# An antibody Fv against a bacterial cupin

An arginine closes the chain of the target, a bacterial cupin domain-containing protein, and lies in the binding site, offering both backbone atoms and a long, charged side chain. The rest of the site spans strands, loops and a short helix. Every structure and outcome here is computed, with nothing measured at the bench.

Target: MGSRFVMKDEVETTSFDWGTAGMRGAPTSTGCESYVVMDVELAPGFAHAFHKHPEQDEMIIVKQGRIVQWLDDDKAELGPGDSVHIDRDVVHGSYNDFDEPAHLQVVLAPAHGEGGYTAVDVSAEDPWASKR

Starting Fv: VH: EVQLVESGGGLVQPGRSLRLSCTASGFTFSDYFMDWVRQAPGKGLEWVAEIKSESYNYHTEYAESVKGRFTISRDDSKSIVYLQMNSLRTEDTALYYCTREISGDGLYRTARGLDVWGKGTTVTVSS VL: DIQMTQSPSSVSASVGDRVTITCRASQSVYGLLNWYQQKPGKAPKLLIYKASTLQSGVPSRFSGSGSGTDFTLTISSLQPEDFASYFCQQTDEYPWTFGGGTKVEME

Backbone model:
């Protein structure tokens, strides 16, 4: 691994119950441990429910479509060109409450855990269970 | 076919208790959040309570008008939703509908529409 | 609580008419708005969820639009079976709240 071009056709995608993610840059693809870059698609009516990354800061950038983005107990609608910065261990969730796919680019720093990504689901815990 | 059948309605005096039951069939009950909605005679619709699935620790939410008096619960092994109504008041008089939320745990988490309704059971609170 | 103001409270219309019903939320509910139809003596029936998504089996003459605070249900060509009451509902914040309803009746 090391310095290299990453062509879009080389990005392998993984399916989750909330959508898909493609690892554009990660320990398992480029060998980089300073950050992870993911290409994420949220299908209409799907979400990555309330969770946190205890050891990783995050930036989410909306490339296409819209989401309702929660940041702790706050929320906003994000559209193309909008973004959110999320400090480590801060609870957040991304909800595609709309009729079109949302395409997101996600950066986590540093890489942490298996594959460079670690998430703790809190969607069943108060106060977040009372929000969605 | 997907069905919800309510029972347990009746005439009760103010201050008394009543328990409604809702039997579900034709779908994987444990995957869905369930709600109660009521409609007073000649009036609009009022959401009463929601209970989430086991994956959400059966979390519950209530309308302010019933909080502390009503308790929603479910028995997934029997596919039944309950509404325990204590300290009933005349303003609780309504047709009570059992409802299913459109999004089950494994399908559409963001949509919260009520896509299946029972026929309702009537509760009359009168002296 | 989020207040849902529905208008008009009633409308008299004929078969073939275009009917428009509006719903206004007291704060943004984003796209989290549903529409229901209720015929006399029957349970409500979901027509539209997420502001504009038609529920399976609902005729295409029904459409929904809007986001934020202002939403519209449109029946493009009223049919005899469409005489009913219509309710909007927000599901952005607990408690879920319904509009007061719009009765669509034969002129």
């Amino acid at each position: 691994m090391g310095s290299r071009f990453v062509m879009k056709d080389e990005v392998e995608t993984t399916s989750f119950d909330w959508g898909t993610a493609g690892m554009r840059g990660a320990p398992t693809s480029t060998g980089c441990e300073s950050y992870v870059v993911m290409d994420v698609e949220l299908a209409p009516g799907f979400a990555h429910a309330f969770h946190k990354h205890p050891e990783q800061d995050e930036m989410i950038i909306v490339k296409q479509g819209r989401i309702v983005q929660w940041l702790d107990d706050d929320k906003a609608e994000l559209g193309p060109g909008d973004s959110v910065h999320i400090d480590r261990d801060v609870v957040h969730g991304s909800y595609n409450d709309f009729d079109e796919p949302a395409h997101l680019q996600v950066v986590l720093a540093p890489a942490h855990g298996e594959g460079g990504y670690t998430a703790v689901d809190v969607s069943a815990e108060d106060p977040w269970a009372s929000k969605r | 076919e997907v069905q919800l059948v309510e029972s347990g309605g009746g005439l009760v005096q103010p201050g008394r208790s009543l328990r409604l039951s809702c039997t579900a069939s034709g779908f994987t009950f444990s995957d869905y959040f369930m709600d109660w909605v009521r409609q007073a005679p000649g009036k609009g619709l009022e959401w009463v309570a929601e209970i989430k699935s086991e994956s959400y620790n059966y979390h519950t939410e209530y309308a302010e008008s019933v909080k502390g008096r009503f308790t929603i619960s479910r028995d997934d092994s029997k596919s039944i939703v309950y509404l325990q109504m204590n300290s009933l008041r005349t303003e609780d008089t309504a047709l009570y509908y059992c409802t299913r939320e459109i999004s089950g745990d494994g399908l559409y988490r963001t949509a919260r529409g009520l896509d299946v309704w029972g026929k309702g059971t009537t509760v009359t609170v009168s002296s | 609580d989020i207040q849902m103001t529905q208008s008009p409270s009633s409308v008299s219309a004929s078969v073939g008419d275009r009917v428009t019903i509006t719903c206004r939320a007291s704060q943004s509910v984003y796209g989290l708005l549903n529409w229901y139809q209720q015929k006399p003596g029957k349970a409500p029936k979901l027509l539209i969820y997420k502001a504009s998504t038609l529920q399976s089996g609902v005729p295409s003459r029904f459409s929904g639009s809007g986001s934020g605070t202002d939403f519209t249900l449109t029946i493009s060509s009223l049919q005899p079976e469409d005489f009913a009451s219509y309710f909007c509902q927000q599901t952005d914040e607990y408690p879920w709240t319904f509009g007061g309803g719009t009765k669509v009746e034969m002129e």

Binder residues carry H: or L: for the heavy or light chain, numbered sequentially along each; target residues have no prefix. Each variant is made from and compared with the parent, the best design so far.

## The heavy-chain loops and their neighbours

Summary line: H:N57D + H:R112K and predicted binding to the target. Direction: downward. In CDR-H2, H:Asn57 hydrogen-bonds to the Ala124 backbone, while aspartate holds no steady contact, perhaps because it lacks the amide donor. Position H:112 in CDR-H3 only grazes Arg132 either way. The lost bond is the likelier cause, though the pair is not separated.

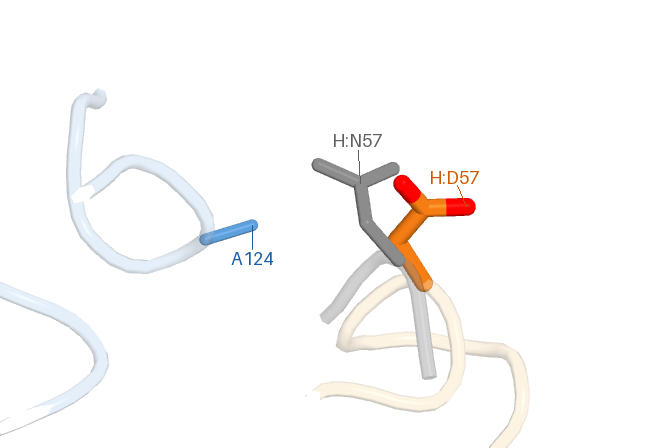
H:N57D beside Ala124, with the old side chain gray, the new one orange and the target blue. Only one of the repeated predictions is pictured each time, with dashes for its possible hydrogen bonds; the discussion ignores those that don't recur across predictions.

Let's talk about H:Y56A + H:Y108W. The pair leaves predicted binding about the same. Alanine gives up most of H:Tyr56's packing on Ser123 and Ala124. In CDR-H3, H:Tyr108 only brushes Gly45 and Phe46, whereas tryptophan rests against Trp18 and Phe46 and pairs backbones with Ala47. Loss and gain may cancel, and neither mutation is kept.

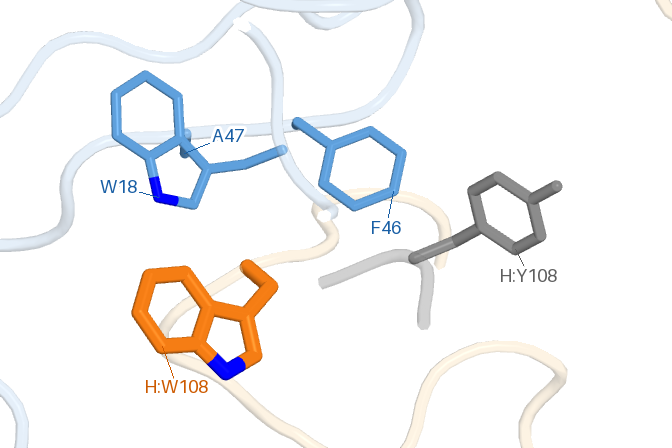
H:Y108W with Trp18, Phe46 and Ala47, the old binder laid onto the new pose.

For the H:R109I + L:L32F variant, the predicted affinity declines. H:Arg109 skims Gly45, while isoleucine packs against Phe46. In CDR-L1, phenylalanine keeps L:Leu32's contact with Asp97 and adds Val68 and Arg132. Nearby, H:Thr110 trades a hydrogen bond to Gly45 for one to Arg132. The contacts mostly grow, so they do not readily explain the decline.

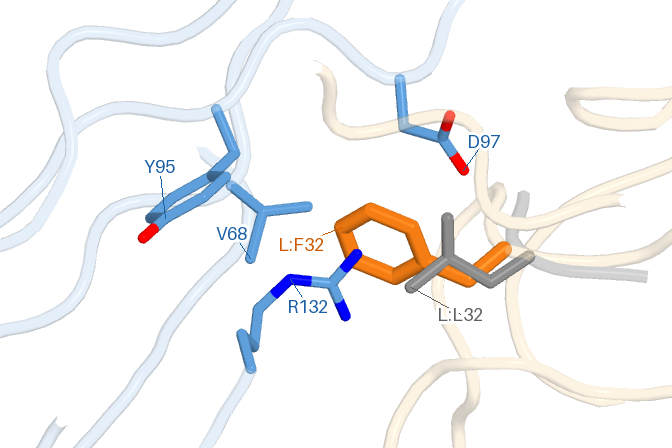
L:L32F among Val68, Tyr95, Asp97 and Arg132.

Summary line: H:H59L + H:Y108A and modelled binding. Direction: downward. In CDR-H2, H:His59 hydrogen-bonds to Asp126 and Ser130 and lies against the helix at Ala129 and Ser130. Leucine, with no polar group, merely leans on Asp126, and H:Ala108 hardly reaches Gly45. H:Lys52 also loses its bonds to the Ala129 and Arg132 backbones, suggesting a loosened polar network.

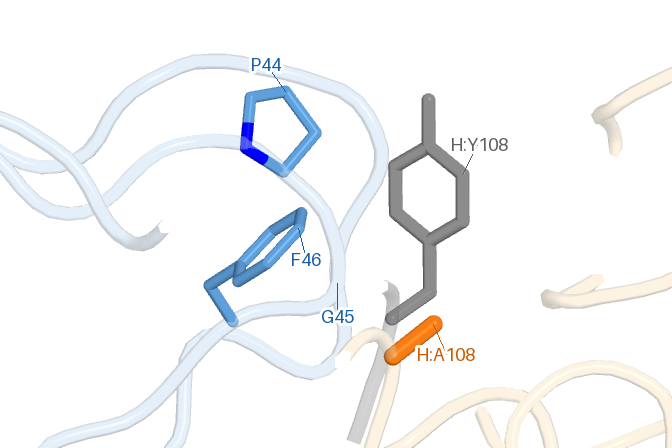
H:Y108A near Pro44, Gly45 and Phe46.

## The light-chain side

Let's talk about H:Y56G + L:Y30Q. The pair badly hurts predicted binding. In the parent, H:Tyr56 covers Ser123 and Ala124, and L:Tyr30 spans Val68, Lys75, Glu77 and Phe98. The variant cannot be placed reliably, so its contacts are unknown. Removing two rings at once may cost too much packing.

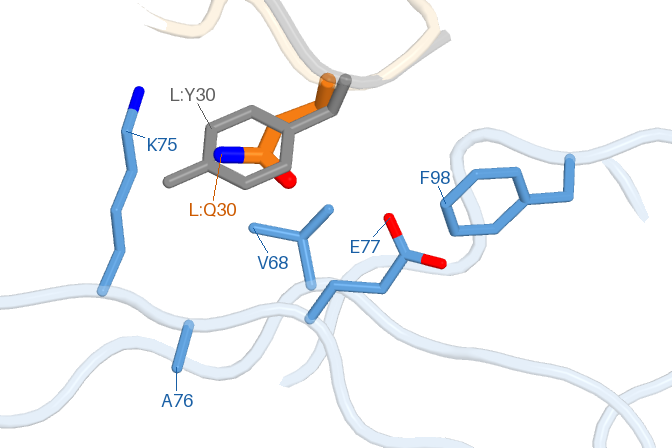
L:Y30Q with Val68, Lys75, Glu77 and Phe98.

For the H:Y108W + L:Y94T variant, the computed affinity declines steeply. Tryptophan replaces a marginal contact with packing against Trp18, His48 and Ala49, while threonine in CDR-L3 loses L:Tyr94's hold on Ser130. Since H:Y108W is tolerated alongside H:Y56A, suspicion falls on the missing light-chain ring, although the tryptophan also sits differently here.

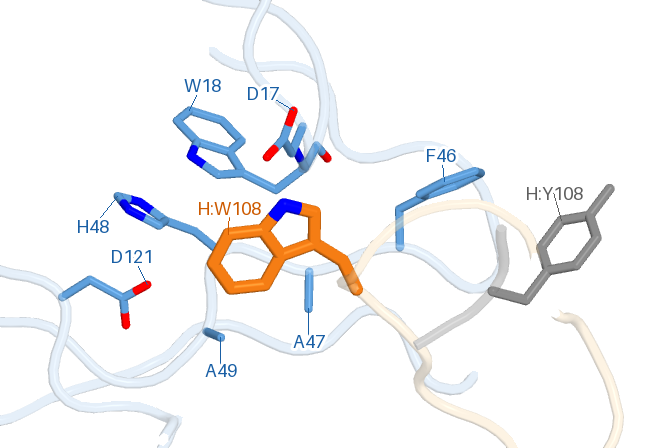
H:Y108W with Trp18, His48 and Ala49, the old binder laid onto the new pose.

Summary line: L:G31M and predicted binding. Direction: upward. L:Gly31 in CDR-L1 scarcely meets Asp97 and Phe98. Methionine extends over Phe98 and Asp99, and its flexible, nonpolar side chain plausibly suits the aromatic ring. This variant replaces the starting design as the parent.

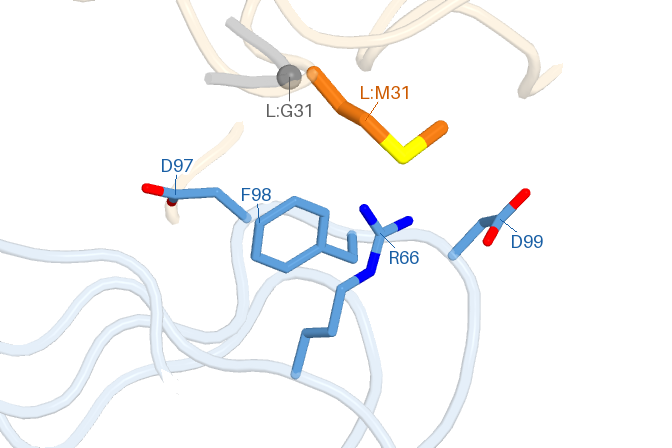
L:G31M with Arg66, Asp97, Phe98 and Asp99.

Let's talk about L:L32Y. It is predicted to hurt binding severely. Tyrosine keeps leucine's Asp97 contact and adds Arg132, but L:Tyr30 leaves Phe98, and H:Leu107 leaves Asp17 and Phe46. Despite other gains, a ring here may unsettle the fit, which would also agree with the L:L32F result.

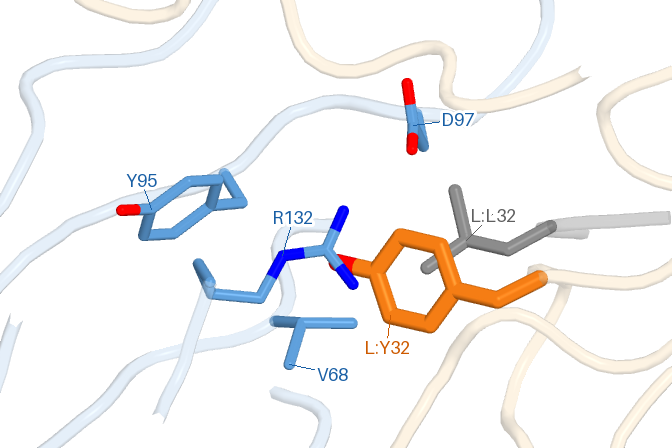
L:L32Y among Val68, Tyr95, Asp97 and Arg132.

## The target's C-terminal stretch and adjoining strands

For the H:H59Y variant, the expected affinity declines sharply. No trustworthy placement emerges to show what becomes of histidine's bonds to Asp126 and Ser130. Taken with the leucine variant, this suggests that a compact, polar ring suits the space beside the helix.

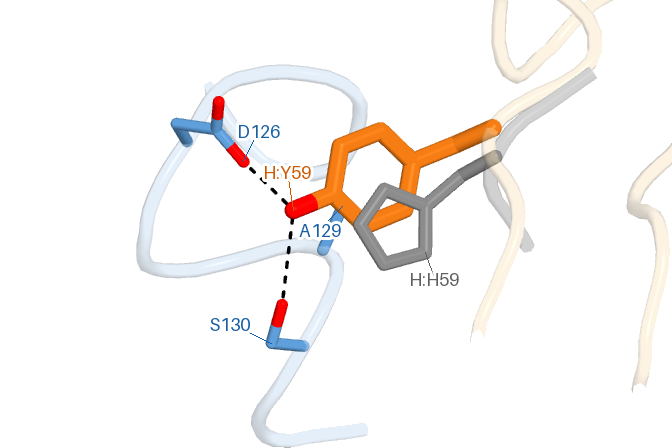
H:H59Y with Asp126, Ala129 and Ser130.

Summary line: H:Y56R + H:A111E and modelled binding. Direction: upward. Where tyrosine only packs, H:Arg56 hydrogen-bonds to both the side chain and backbone of Ser123. H:Glu111 remains peripheral near Pro44 and Gly45, and H:Leu107 loses its packing on Asp17 and Phe46. Arginine's reach and donors are a plausible explanation, but neither mutation is tested alone. Both enter the parent.

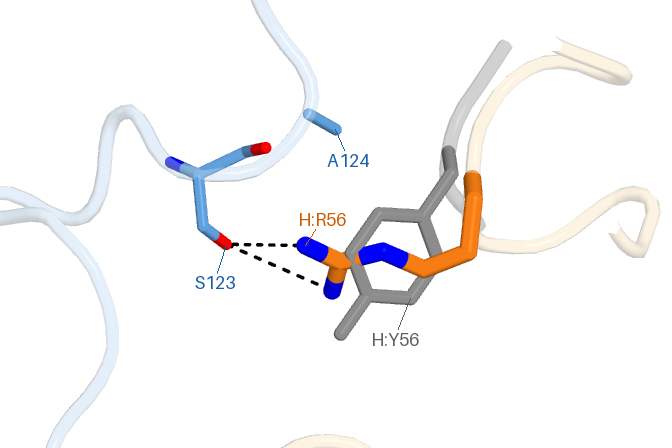
H:Y56R beside Ser123 and Ala124.

Let's talk about H:Y108G + L:Y30I. The pair makes little difference to predicted binding. Glycine loses the packing on Asp17 and Trp18 that H:Tyr108 has in this parent, but preserves the backbone bond to Ala47. L:Ile30 retains Val68 and Phe98 while releasing Lys75 and Glu77. The surviving contacts may be the more important ones. The parent stays.

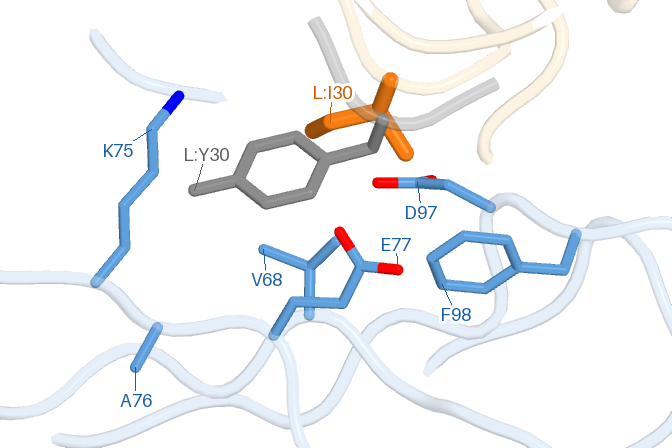
L:Y30I with Val68, Lys75, Glu77 and Phe98.

For the H:K52R + H:T110V variant, the predicted affinity improves. Arginine keeps lysine's bonds to the Ala129 and Arg132 backbones. Valine, similar in shape to threonine, keeps the Gly45 backbone bond and the packing on Gly45, Tyr95 and Asp97, but loses a hydrogen bond to Asp97. Elsewhere, L:Asp92 gains a salt bridge to Arg132 while approaching the like-charged Asp97, and H:Arg56 and H:His59 shed hydrogen bonds. These mixed changes leave the cause unclear. Both mutations carry forward.

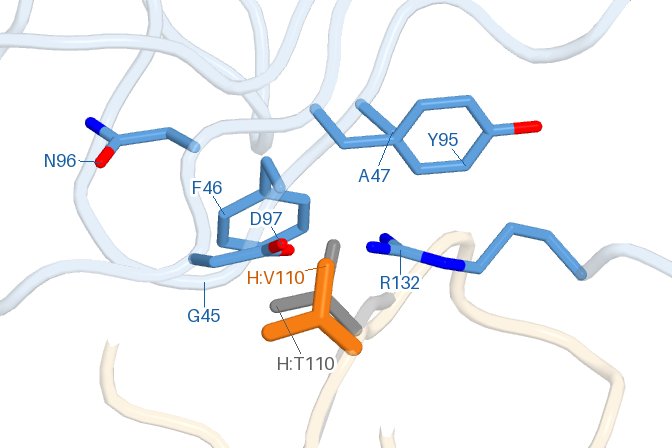
H:T110V with Gly45, Tyr95, Asp97 and Arg132.

## The Phe98 loop and the Gly45 to Ala47 strand

Summary line: L:M31L and computed binding. Direction: downward. Leucine keeps methionine's contacts with Phe98 and Asp99 and adds Asp97, but framework residue L:Ser67 loses its hydrogen bond to Arg66. A branched side chain may settle here less easily than a flexible, unbranched one.

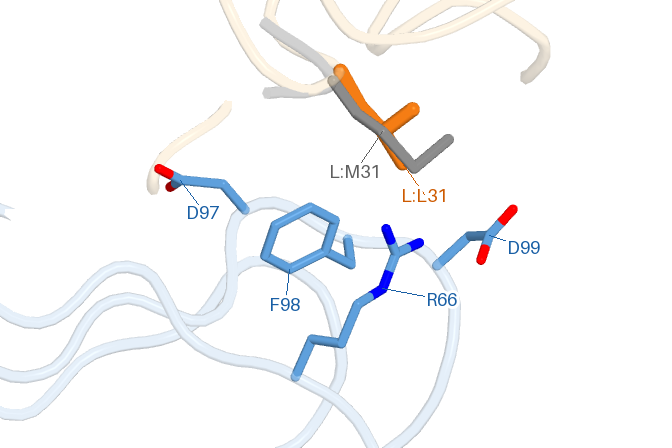
L:M31L with Arg66, Asp97, Phe98 and Asp99.

Let's talk about H:Y108R + L:Y94F. The pair leaves modelled binding essentially unchanged. Arginine keeps the backbone pairing with Ala47 and exchanges packing on Ala49 for another bond to the Ala47 backbone. L:Phe94 only skims Ser130, and the bridge from L:Asp92 to Arg132 disappears. The changes may offset each other, and neither is adopted.

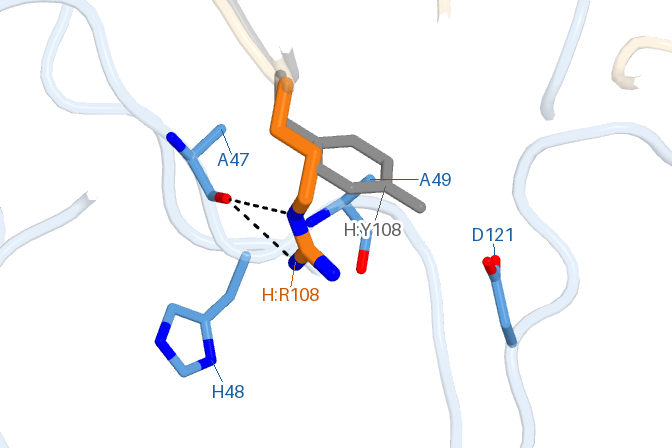
H:Y108R with Ala47, His48, Ala49 and Asp121.

For the H:R109M variant, the expected affinity declines. H:Arg109 now lies across Gly45 and Phe46, whereas methionine meets only Phe46. H:Arg56 regains a bond to Ser123, but L:Asp92 loses its bridge to Arg132. Arginine's length or charge may help position CDR-H3.

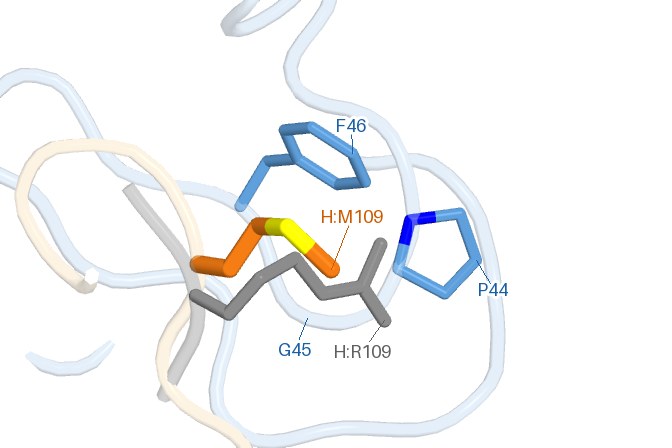
H:R109M near Pro44, Gly45 and Phe46.

Summary line: H:Y108W + H:E111L and predicted binding. Direction: steeply downward. Tryptophan keeps the Ala47 backbone bond and shifts the packing from Ala49 to Trp18, Ala47 and His48. Leucine presses on Gly45, which glutamate only grazes. L:Lys50 loses its bond to the Phe98 backbone while other light-chain bonds appear. The contacts do not account for so large a drop.

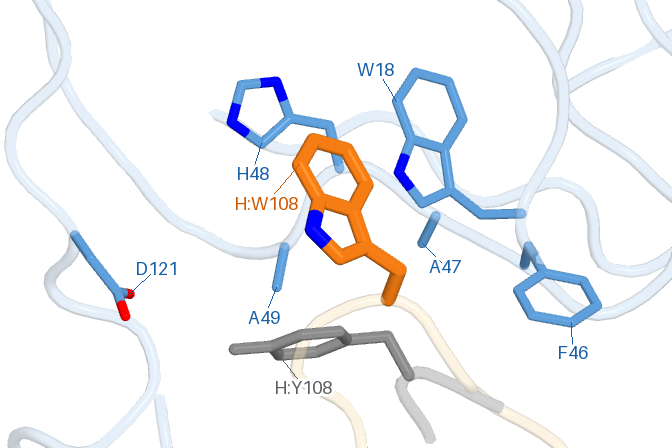
H:Y108W with Trp18, Ala47, His48 and Ala49.

Let's talk about H:R109Y + L:Y30V. The pair hurts predicted binding. Tyrosine makes only glancing contact with Gly45 and Phe46, where arginine packs. L:Val30 keeps Val68 and Phe98 and adds Asp97, but misses Lys75 and Glu77. The links from L:Ser67 to Arg66 and L:Asp92 to Arg132 also go. Either mutation could be responsible.

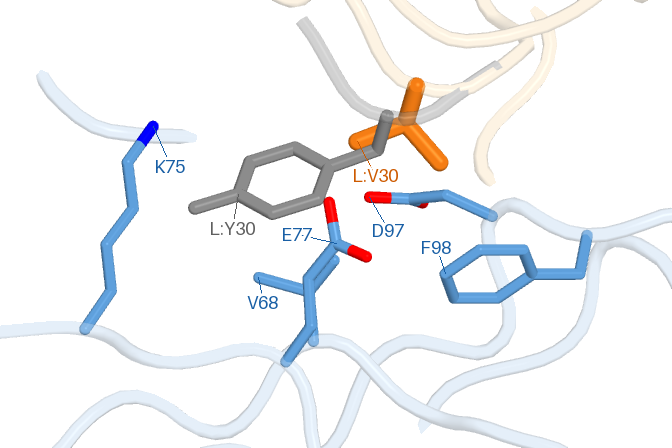
L:Y30V with Val68, Lys75, Glu77, Asp97 and Phe98.

## The whole interface

The best design carries H:K52R + H:Y56R + H:T110V + H:A111E + L:G31M. It is predicted to bind far better than the start, with a confidently modelled interface.

Final Fv: VH: EVQLVESGGGLVQPGRSLRLSCTASGFTFSDYFMDWVRQAPGKGLEWVAEIRSESRNYHTEYAESVKGRFTISRDDSKSIVYLQMNSLRTEDTALYYCTREISGDGLYRVERGLDVWGKGTTVTVSS VL: DIQMTQSPSSVSASVGDRVTITCRASQSVYMLLNWYQQKPGKAPKLLIYKASTLQSGVPSRFSGSGSGTDFTLTISSLQPEDFASYFCQQTDEYPWTFGGGTKVEME

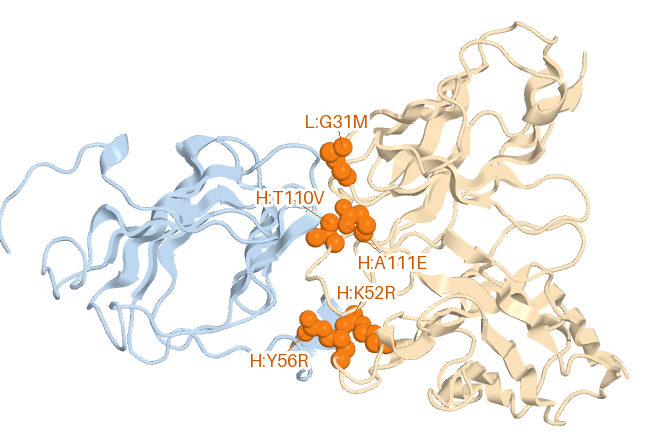
The final complex, with the target pale blue, the binder pale orange and side chains that differ from the start as orange spheres.

Along the target's C-terminal stretch, the predictions favor polar partners: H:Arg52 at the Ala129 and Arg132 backbones, H:Arg56 at Ser123, H:Asn57 at Ala124, and H:His59 and H:Glu61 at Ser130. An aromatic ring at L:94 appears to suit the same helix.

At the Gly45 to Ala47 strand, they favor backbone hydrogen bonds from H:108 and H:110, with arginine between them and a small, branched side chain at H:110. The side chain at H:108 seems negotiable, and no variant with tryptophan there comes out ahead.

Around Phe98, they favor methionine at L:31, a sizeable hydrophobic group at L:30 and leucine at L:32, with the acidic L:Asp92 and L:Glu93 facing Lys75. They argue most directly against tyrosine at L:32 or H:59, leucine in place of L:Met31 and methionine in place of H:Arg109. Extra bulk is best avoided where it adds contacts at the expense of those its neighbours already make.